The target is the TonB protein from Alteromonadales, possibly a single domain of it, with the sequence: MKYIITTLTSLFLLTACSTTHLPDSPNSTLIMPSPAEYPIKSVREKIEGSVTMSFDVDTSGKPVNIKVIKAEPVKIFDKAAIRSLSKWRYAPKVVNGIAVVDEDLEMTIDFNLAK

The starting binder is an antibody Fv with the sequence: VH: EVQLVESGGGLVQPGGSLRLSCAASGFTYTNSLTNWVRQAPGKGLEWVGEIIILGKKGTTHYAESVKGRFTISRDDSKNSLYLQMNSLKTEDTAVYYCAREQFKVEGGRITFSQSVPWGQGTTVTVSS VL: DIVMTQTPLSLSVTPGQPASISCKSSQSVVNITGINLLNWVLQKPGQSPQRLIYEASNRASGVPDRFSGSGSGTDFTLKISRVEAEDVGVYYCMQDRKGNTFGQGTKLEIK

Structure prediction before any mutation:
Amino acid sequence: MKYIITTLTSLFLLTACSTTHLPDSPNSTLIMPSPAEYPIKSVREKIEGSVTMSFDVDTSGKPVNIKVIKAEPVKIFDKAAIRSLSKWRYAPKVVNGIAVVDEDLEMTIDFNLAK
Amino acid sequence: EVQLVESGGGLVQPGGSLRLSCAASGFTYTNSLTNWVRQAPGKGLEWVGEIIILGKKGTTHYAESVKGRFTISRDDSKNSLYLQMNSLKTEDTAVYYCAREQFKVEGGRITFSQSVPWGQGTTVTVSS
Amino acid sequence: DIVMTQTPLSLSVTPGQPASISCKSSQSVVNITGINLLNWVLQKPGQSPQRLIYEASNRASGVPDRFSGSGSGTDFTLKISRVEAEDVGVYYCMQDRKGNTFGQGTKLEIK
Repeated sequence: MKYIITTLTSLFLLTACSTTHLPDSPNSTLIMPSPAEYPIKSVREKIEGSVTMSFDVDTSGKPVNIKVIKAEPVKIFDKAAIRSLSKWRYAPKVVNGIAVVDEDLEMTIDFNLAK
Repeated sequence: EVQLVESGGGLVQPGGSLRLSCAASGFTYTNSLTNWVRQAPGKGLEWVGEIIILGKKGTTHYAESVKGRFTISRDDSKNSLYLQMNSLKTEDTAVYYCAREQFKVEGGRITFSQSVPWGQGTTVTVSS
Repeated sequence: DIVMTQTPLSLSVTPGQPASISCKSSQSVVNITGINLLNWVLQKPGQSPQRLIYEASNRASGVPDRFSGSGSGTDFTLKISRVEAEDVGVYYCMQDRKGNTFGQGTKLEIK
């Protein structure tokens, strides 16, 4: 019966739903990025750049304590980058089956113009 | 074939008004930079103004010679951009072109499409 | 407004010979990250304008490689390595750092 193969696939997904114990994960893993909004003046003026930020991921998988640690050019893209990162969602770091805060992550968001 | 089409030109007396249209089939003006450029008879090209649109945001800029008299506007329902020309003067007599550069937006990445070819222009004659 | 000045205003060239057009701006057309916002536009007789060069040195799609742009800051040059009959028309430099300001145009003719 062709249904047996489909059922086995669904059964694998059901066994992943043991909800009181999380699989250990030594690092937070990005699961939902949020696109940065390119500043309209920067598009008009053909300005490219990048923003590097430090941050923590809390136990719910949200970026917190976001700080700009490098920006080129200075201040042009900072707000767009912070706004974007603040909307990202991670699977949290898990130690001994429990979600914990993951500290001192870094992310660089690029603002590129291509032809 | 995608092409810009200017329309709305004509004969008008000094002090009068006209509204020019810039339209294109096959794409929208969202995520674009559109410029109005004019050419008086036997003369060179002269920039008139621009509108840059990124998503729902847009900004306009105008040449000093037309500031306060000309306005660029948009009509999303008709996928059209307009140049409203008020208080027309004889020196506004020209062929008016719109020129457009499209972008694709993917977050912090903007990809510029090849520029859309300029249209044939629309003729404005300001004469008593 | 940024004023763009072209020289020469007229150019007569034997087919197969090079041509060179100079463009100077009253202010720098360089953006904050070092990009020269300078274009070259050609208007052939009876036709609408078309862009040849953007960002001082990049050819627009479909433009033959005999066209090249160079320069930076306030001084720019368009070169045609071997002029062909189809190259006749008026060449404009145009800055797009603040609006779009055109030079006076250079009329290219075949002699």

The site comprises a helix bearing Ile40, Val43 and Arg44, its flanking loops, and a strand running through Asn112, Leu113 and Ala114. Binder residues are marked HC (heavy chain) or LC (light chain) and numbered sequentially along each chain, while unmarked residues belong to TonB. All structures and binding effects are computed predictions, and experiments might show otherwise.

The first candidate combines HC Arg109Ile, at a residue grazing Asn112 and Ala114, with LC Asp96Glu, at one whose backbone hydrogen-bonds to Arg44. The pair is predicted to be harmless, and the starting design remains the current lead. The backbone bond persists, HC Ile109 brushes Asn112 and HC Thr111 meets Ala114, suggesting that neither original side chain is essential.

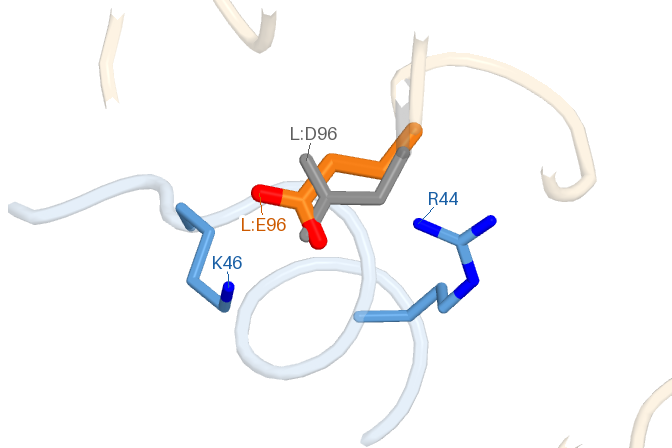
LC Asp96Glu beside Arg44 and Lys46, with the old side chain gray, the new one orange and target residues blue. Only one of the repeated predictions is pictured each time, with dashes for its possible hydrogen bonds; some don't hold up in repeat predictions, and the text doesn't count them.

HC Leu33Val shortens a side chain that rests against Arg44. The candidate scores far below the lead. The valine makes no stable contact, and packing on Val43 and Lys46 thins despite gains elsewhere, so reach probably matters here.

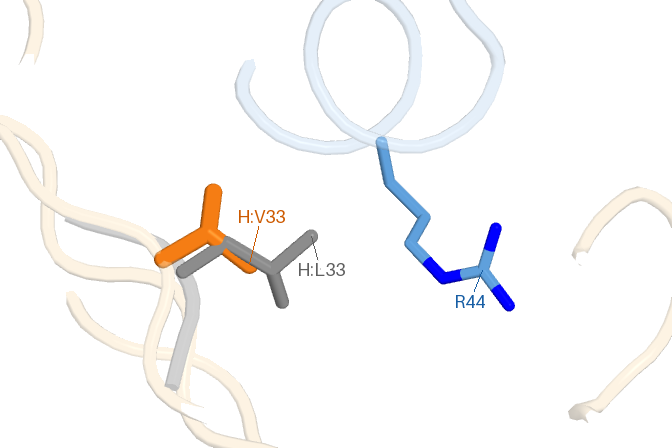
HC Leu33Val beside Arg44.

LC Asn31Leu replaces an amide that hydrogen-bonds to the backbone of Glu45 and Lys46. The modelled interaction gets much weaker. Leucine lies against Lys46 but cannot supply those bonds, which may position the surrounding loop: LC Ile32 also loses Ile47, and contacts around Arg44 rearrange.

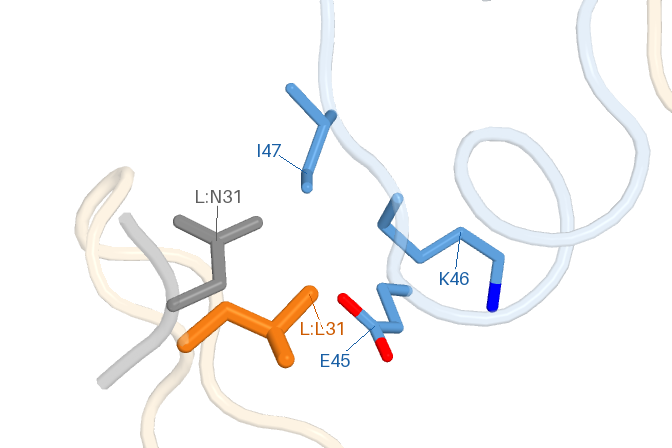
LC Asn31Leu with Glu45, Lys46 and Ile47.

HC Leu54Trp enlarges a residue nestled against Tyr38 and Ile40. The predicted effect is strongly negative. No reliable binding arrangement emerges, perhaps because the indole is too bulky for this patch.

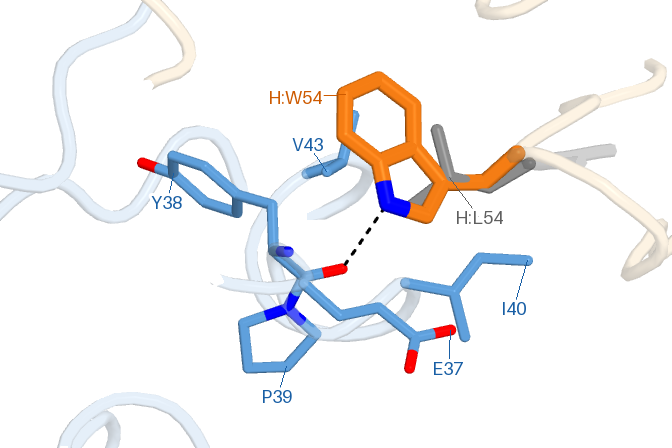
HC Leu54Trp near Tyr38, Ile40 and Val43.

The next candidate pairs HC Gly107Tyr, at a glycine skimming Pro35 and Ala36, with LC Asn31Pro, at the amide bonded to Glu45 and Lys46. It is predicted to bind far worse, and its placement is uncertain. Proline, like leucine, lacks the amide, a plausible cause although the mutations are not separated.

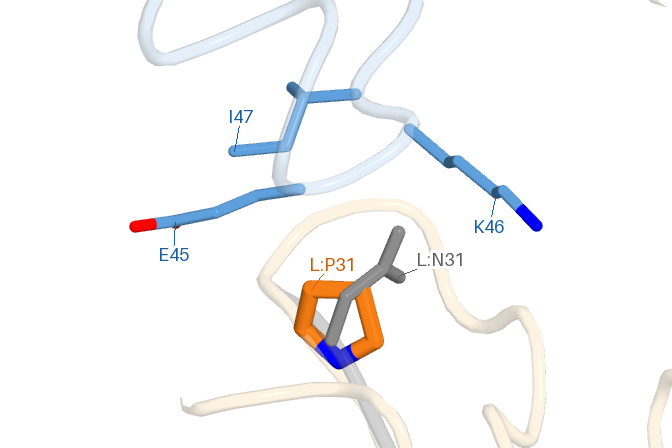
LC Asn31Pro with Glu45, Lys46 and Ile47.

HC Gly107Trp and HC Arg109Glu alter residues that lightly touch Pro35 and Ala36, and Asn112 and Ala114, respectively. Predicted binding is essentially unchanged, and neither is kept. The tryptophan covers Pro33 and Pro35 and the glutamate meets Asn112, but HC Gly108 loses its backbone bond to Asn112, possibly cancelling the gains.

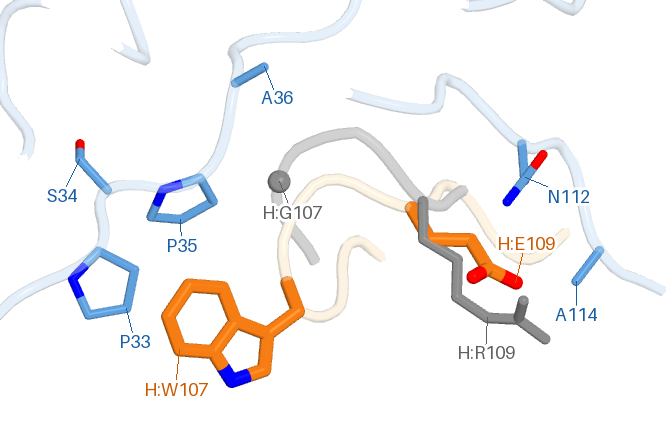
HC Gly107Trp and HC Arg109Glu near Pro33, Pro35, Asn112 and Ala114.

HC Ile110Asn changes a residue that packs against Tyr38, Val43 and Leu113 while its backbone pairs with Asn112 and Ala114. The mutation is predicted to be very harmful. The complex cannot be placed with confidence, probably because a polar amide suits this hydrophobic pocket poorly.

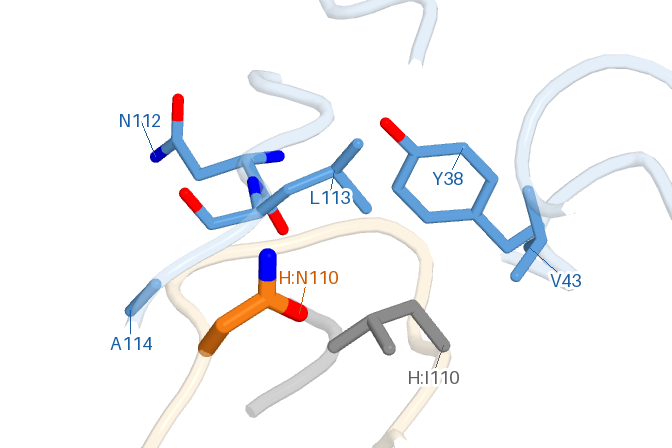
HC Ile110Asn, laid onto the earlier design's pose, among Tyr38, Val43 and Leu113.

HC Ile110Trp puts an aromatic ring at the same position between helix and strand. This candidate also scores far below the lead. Only the Tyr38 contact survives at this position, and backbone pairing with the strand is lost, including that of HC Gly108. The pocket appears to demand shape as well as hydrophobicity.

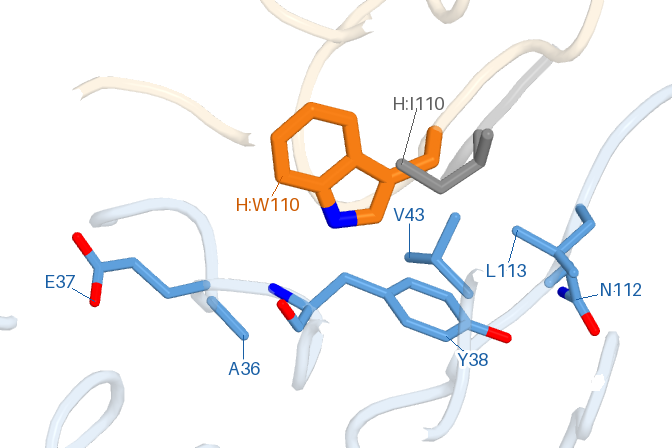
HC Ile110Trp with Tyr38, Val43, Asn112 and Leu113.

HC Leu54Arg, on the Tyr38 and Ile40 patch, comes with LC Gly99Gln, at a glycine whose backbone bonds to Arg44. The modelled interaction becomes much weaker. The binder shifts: the new arginine touches Ile40 and bonds to the Tyr38 backbone, the glutamine only grazes Arg44, and HC Ile110 leaves Tyr38. Either charge on a nonpolar patch or crowding near Arg44 could be responsible.

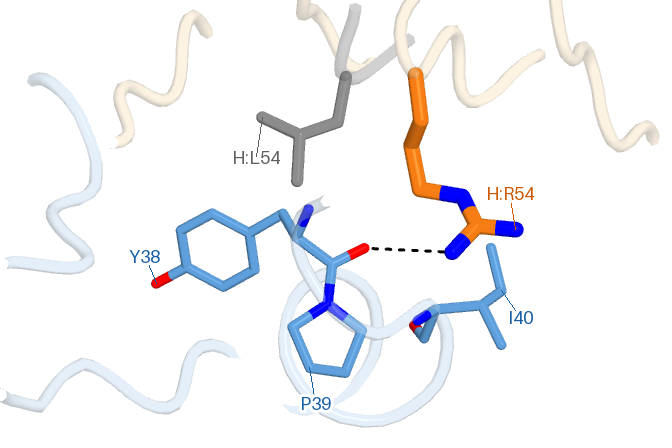
HC Leu54Arg near Tyr38, Pro39 and Ile40, with the old binder laid onto the new pose.

HC Glu50Thr replaces the residue that packs against Arg44 and forms a salt bridge with it. The predicted effect is large and negative. Threonine makes no lasting contact, and the backbones of LC Asp96 and LC Gly99 release Arg44, which now bonds to HC His61. The carboxylate probably both balances the arginine's charge and orients it toward the light chain.

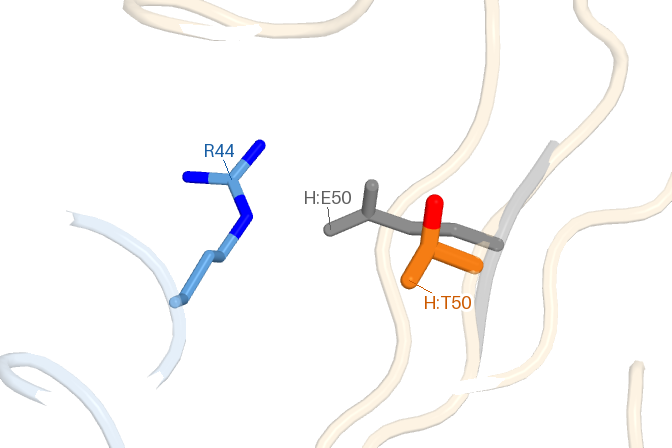
HC Glu50Thr beside Arg44.

HC Gly107Ile and LC Glu55Tyr change peripheral residues, the former near Pro35 and Ala36 and the latter brushing Lys46. The candidate is predicted to bind worse. Isoleucine now packs against Pro35 and tyrosine against Lys115, so the contacts do not explain the decline. Removing an acid near target lysines may contribute, but neither mutation is tested alone.

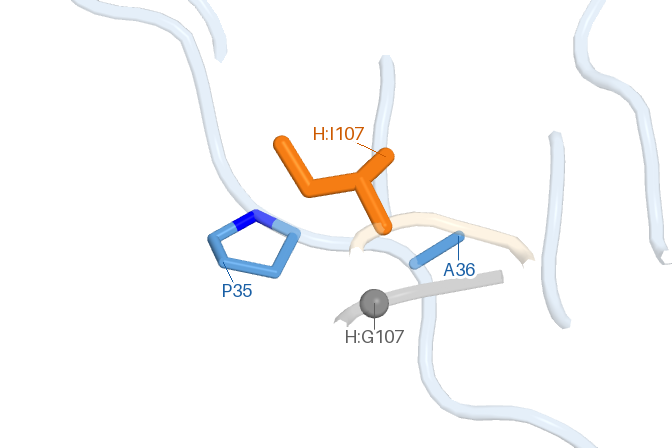
HC Gly107Ile with Pro35 and Ala36.

LC Arg97Glu reverses a charge in marginal contact with Arg44. It scores below the lead. The glutamate finds no stable partner, and although LC Glu55 gains a salt bridge to Lys115, the contacts leave the outcome unexplained.

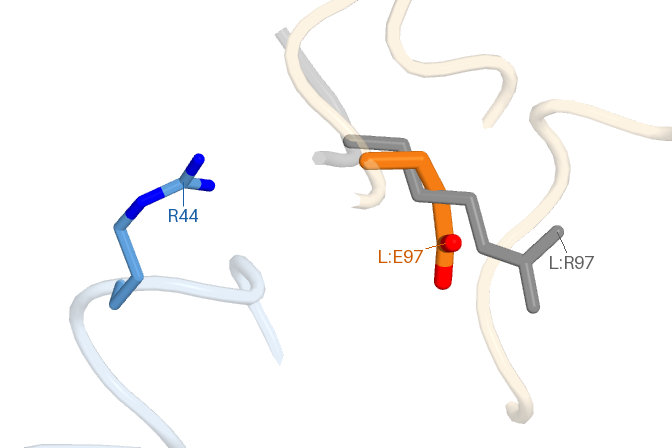
LC Arg97Glu beside Arg44.

LC Asp96Glu now appears alone, at the residue whose backbone bonds to Arg44. Its predicted effect is neutral, and the starting design still leads. The bond remains and the longer side chain forms a salt bridge with Lys46, which may do little more than repay the cost of shedding water.

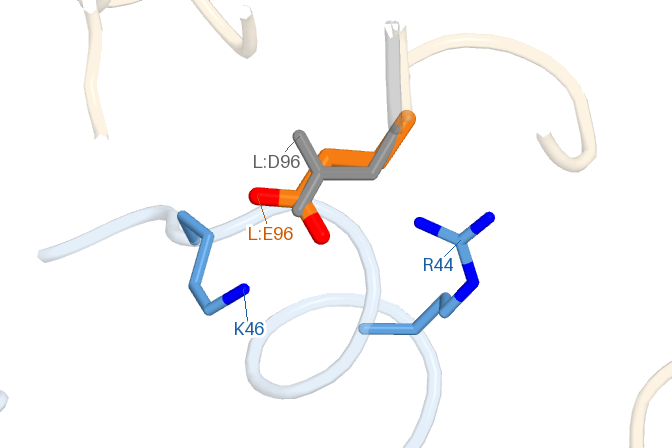
LC Asp96Glu with Arg44 and Lys46.

HC Ile52Leu reshapes a residue lying across Ile40, Val43 and Arg44, while LC Ile35Lys replaces one that just reaches Lys46. The modelled interaction gets stronger, and this candidate becomes the current lead. Leucine keeps the same partners and lysine forms a salt bridge with Glu48. Elsewhere, HC Thr59 gains Ile40, while HC Phe103 loses Val43 and HC Phe112 loses Lys46. The new charge pair is an attractive explanation, but a better fit on the helix could also contribute.

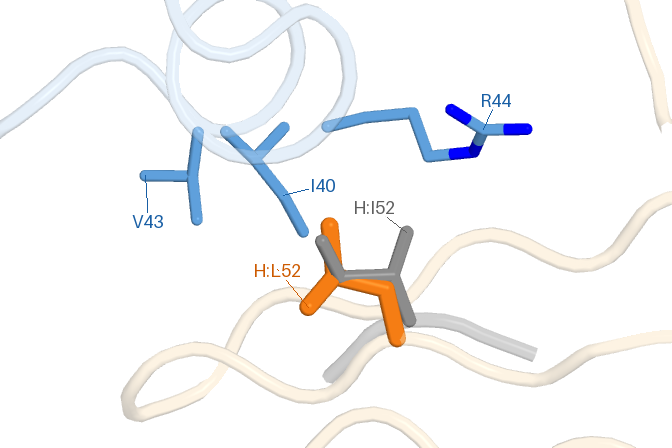
HC Ile52Leu against Ile40, Val43 and Arg44.

On this new background, HC Lys57Ser shortens a side chain that glances off Glu37 and Ile40. The candidate scores about level with the lead and is not retained. Serine only brushes Ile40, suggesting that the lysine's proximity to Glu37 adds little.

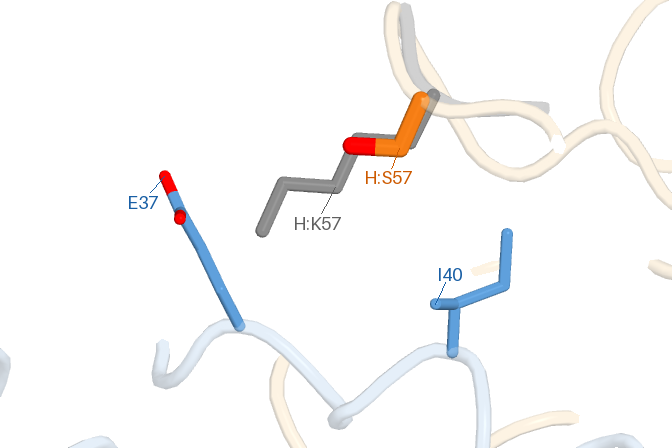
HC Lys57Ser near Glu37 and Ile40.

HC Leu33Tyr changes a residue that, in the current lead, no longer contacts the target steadily. The mutation is predicted to be helpful and is carried forward. Tyrosine packs against Arg44, probably because its longer, flat side chain offers an aromatic surface suited to arginine. This agrees with the poor result for the shorter valine.

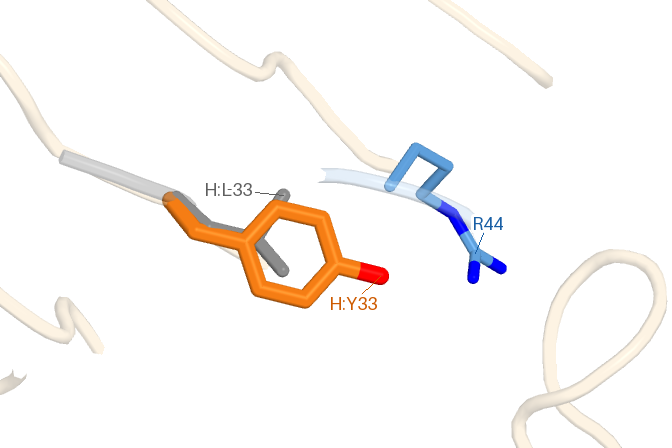
HC Leu33Tyr beside Arg44.

HC Gln114Glu, at a residue without a stable target contact, is combined with LC Asp96Glu, at the backbone partner of Arg44. Modelled binding is about the same, so the lead stands. HC Glu114 remains unengaged and LC Glu96 keeps the backbone bond, consistent with a largely unaltered interface.

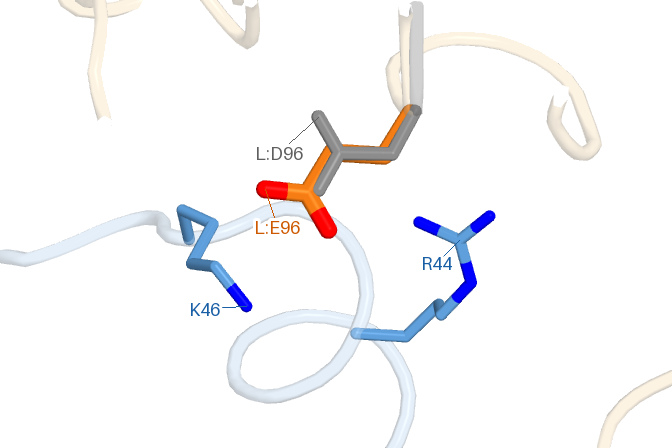
LC Asp96Glu near Arg44 and Lys46.

The best design carries HC Leu33Tyr, HC Ile52Leu and LC Ile35Lys. It has a confidently modelled interface and is predicted to bind far better than the starting Fv. Its sequence is: VH: EVQLVESGGGLVQPGGSLRLSCAASGFTYTNSYTNWVRQAPGKGLEWVGEILILGKKGTTHYAESVKGRFTISRDDSKNSLYLQMNSLKTEDTAVYYCAREQFKVEGGRITFSQSVPWGQGTTVTVSS VL: DIVMTQTPLSLSVTPGQPASISCKSSQSVVNITGKNLLNWVLQKPGQSPQRLIYEASNRASGVPDRFSGSGSGTDFTLKISRVEAEDVGVYYCMQDRKGNTFGQGTKLEIK

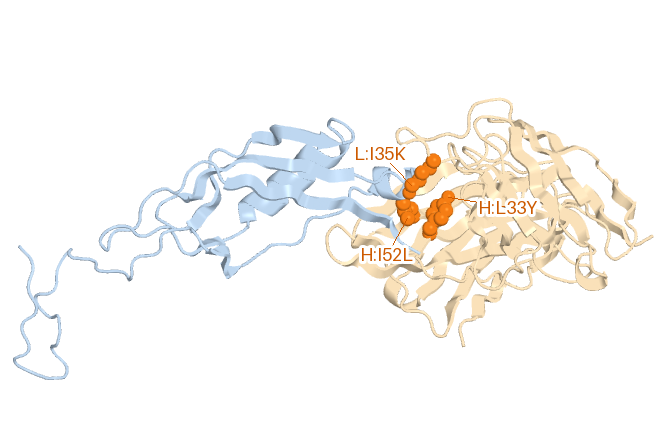
The final complex, with TonB pale blue, the binder pale orange and side chains that differ from the start as orange spheres.

The predictions favor a binder that surrounds Arg44 with a glutamate at HC 50, an aromatic ring at HC 33 and backbone hydrogen bonds from LC 96 and LC Gly99. They favor medium-sized aliphatic side chains on the hydrophobic surface: leucines at HC 52 and HC 54 around Ile40, and isoleucine at HC 110 among Tyr38, Val43 and Leu113. The backbones of HC Gly108, HC Ile110 and HC Phe112 pair with the target strand. Around Glu45 to Glu48, the preferred partners are an asparagine at LC 31 for the target backbone and possibly a lysine at LC 35, whose benefit is seen only together with HC Ile52Leu.

The predictions disfavor tryptophan at HC 54 or HC 110, a polar residue in the HC 110 pocket, shorter side chains at HC 33 or HC 50, loss of the LC 31 amide and an acid at LC 97. Extra contacts at the rim, such as packing on Pro35 or a salt bridge to Lys46, bring no predicted gain in these candidates.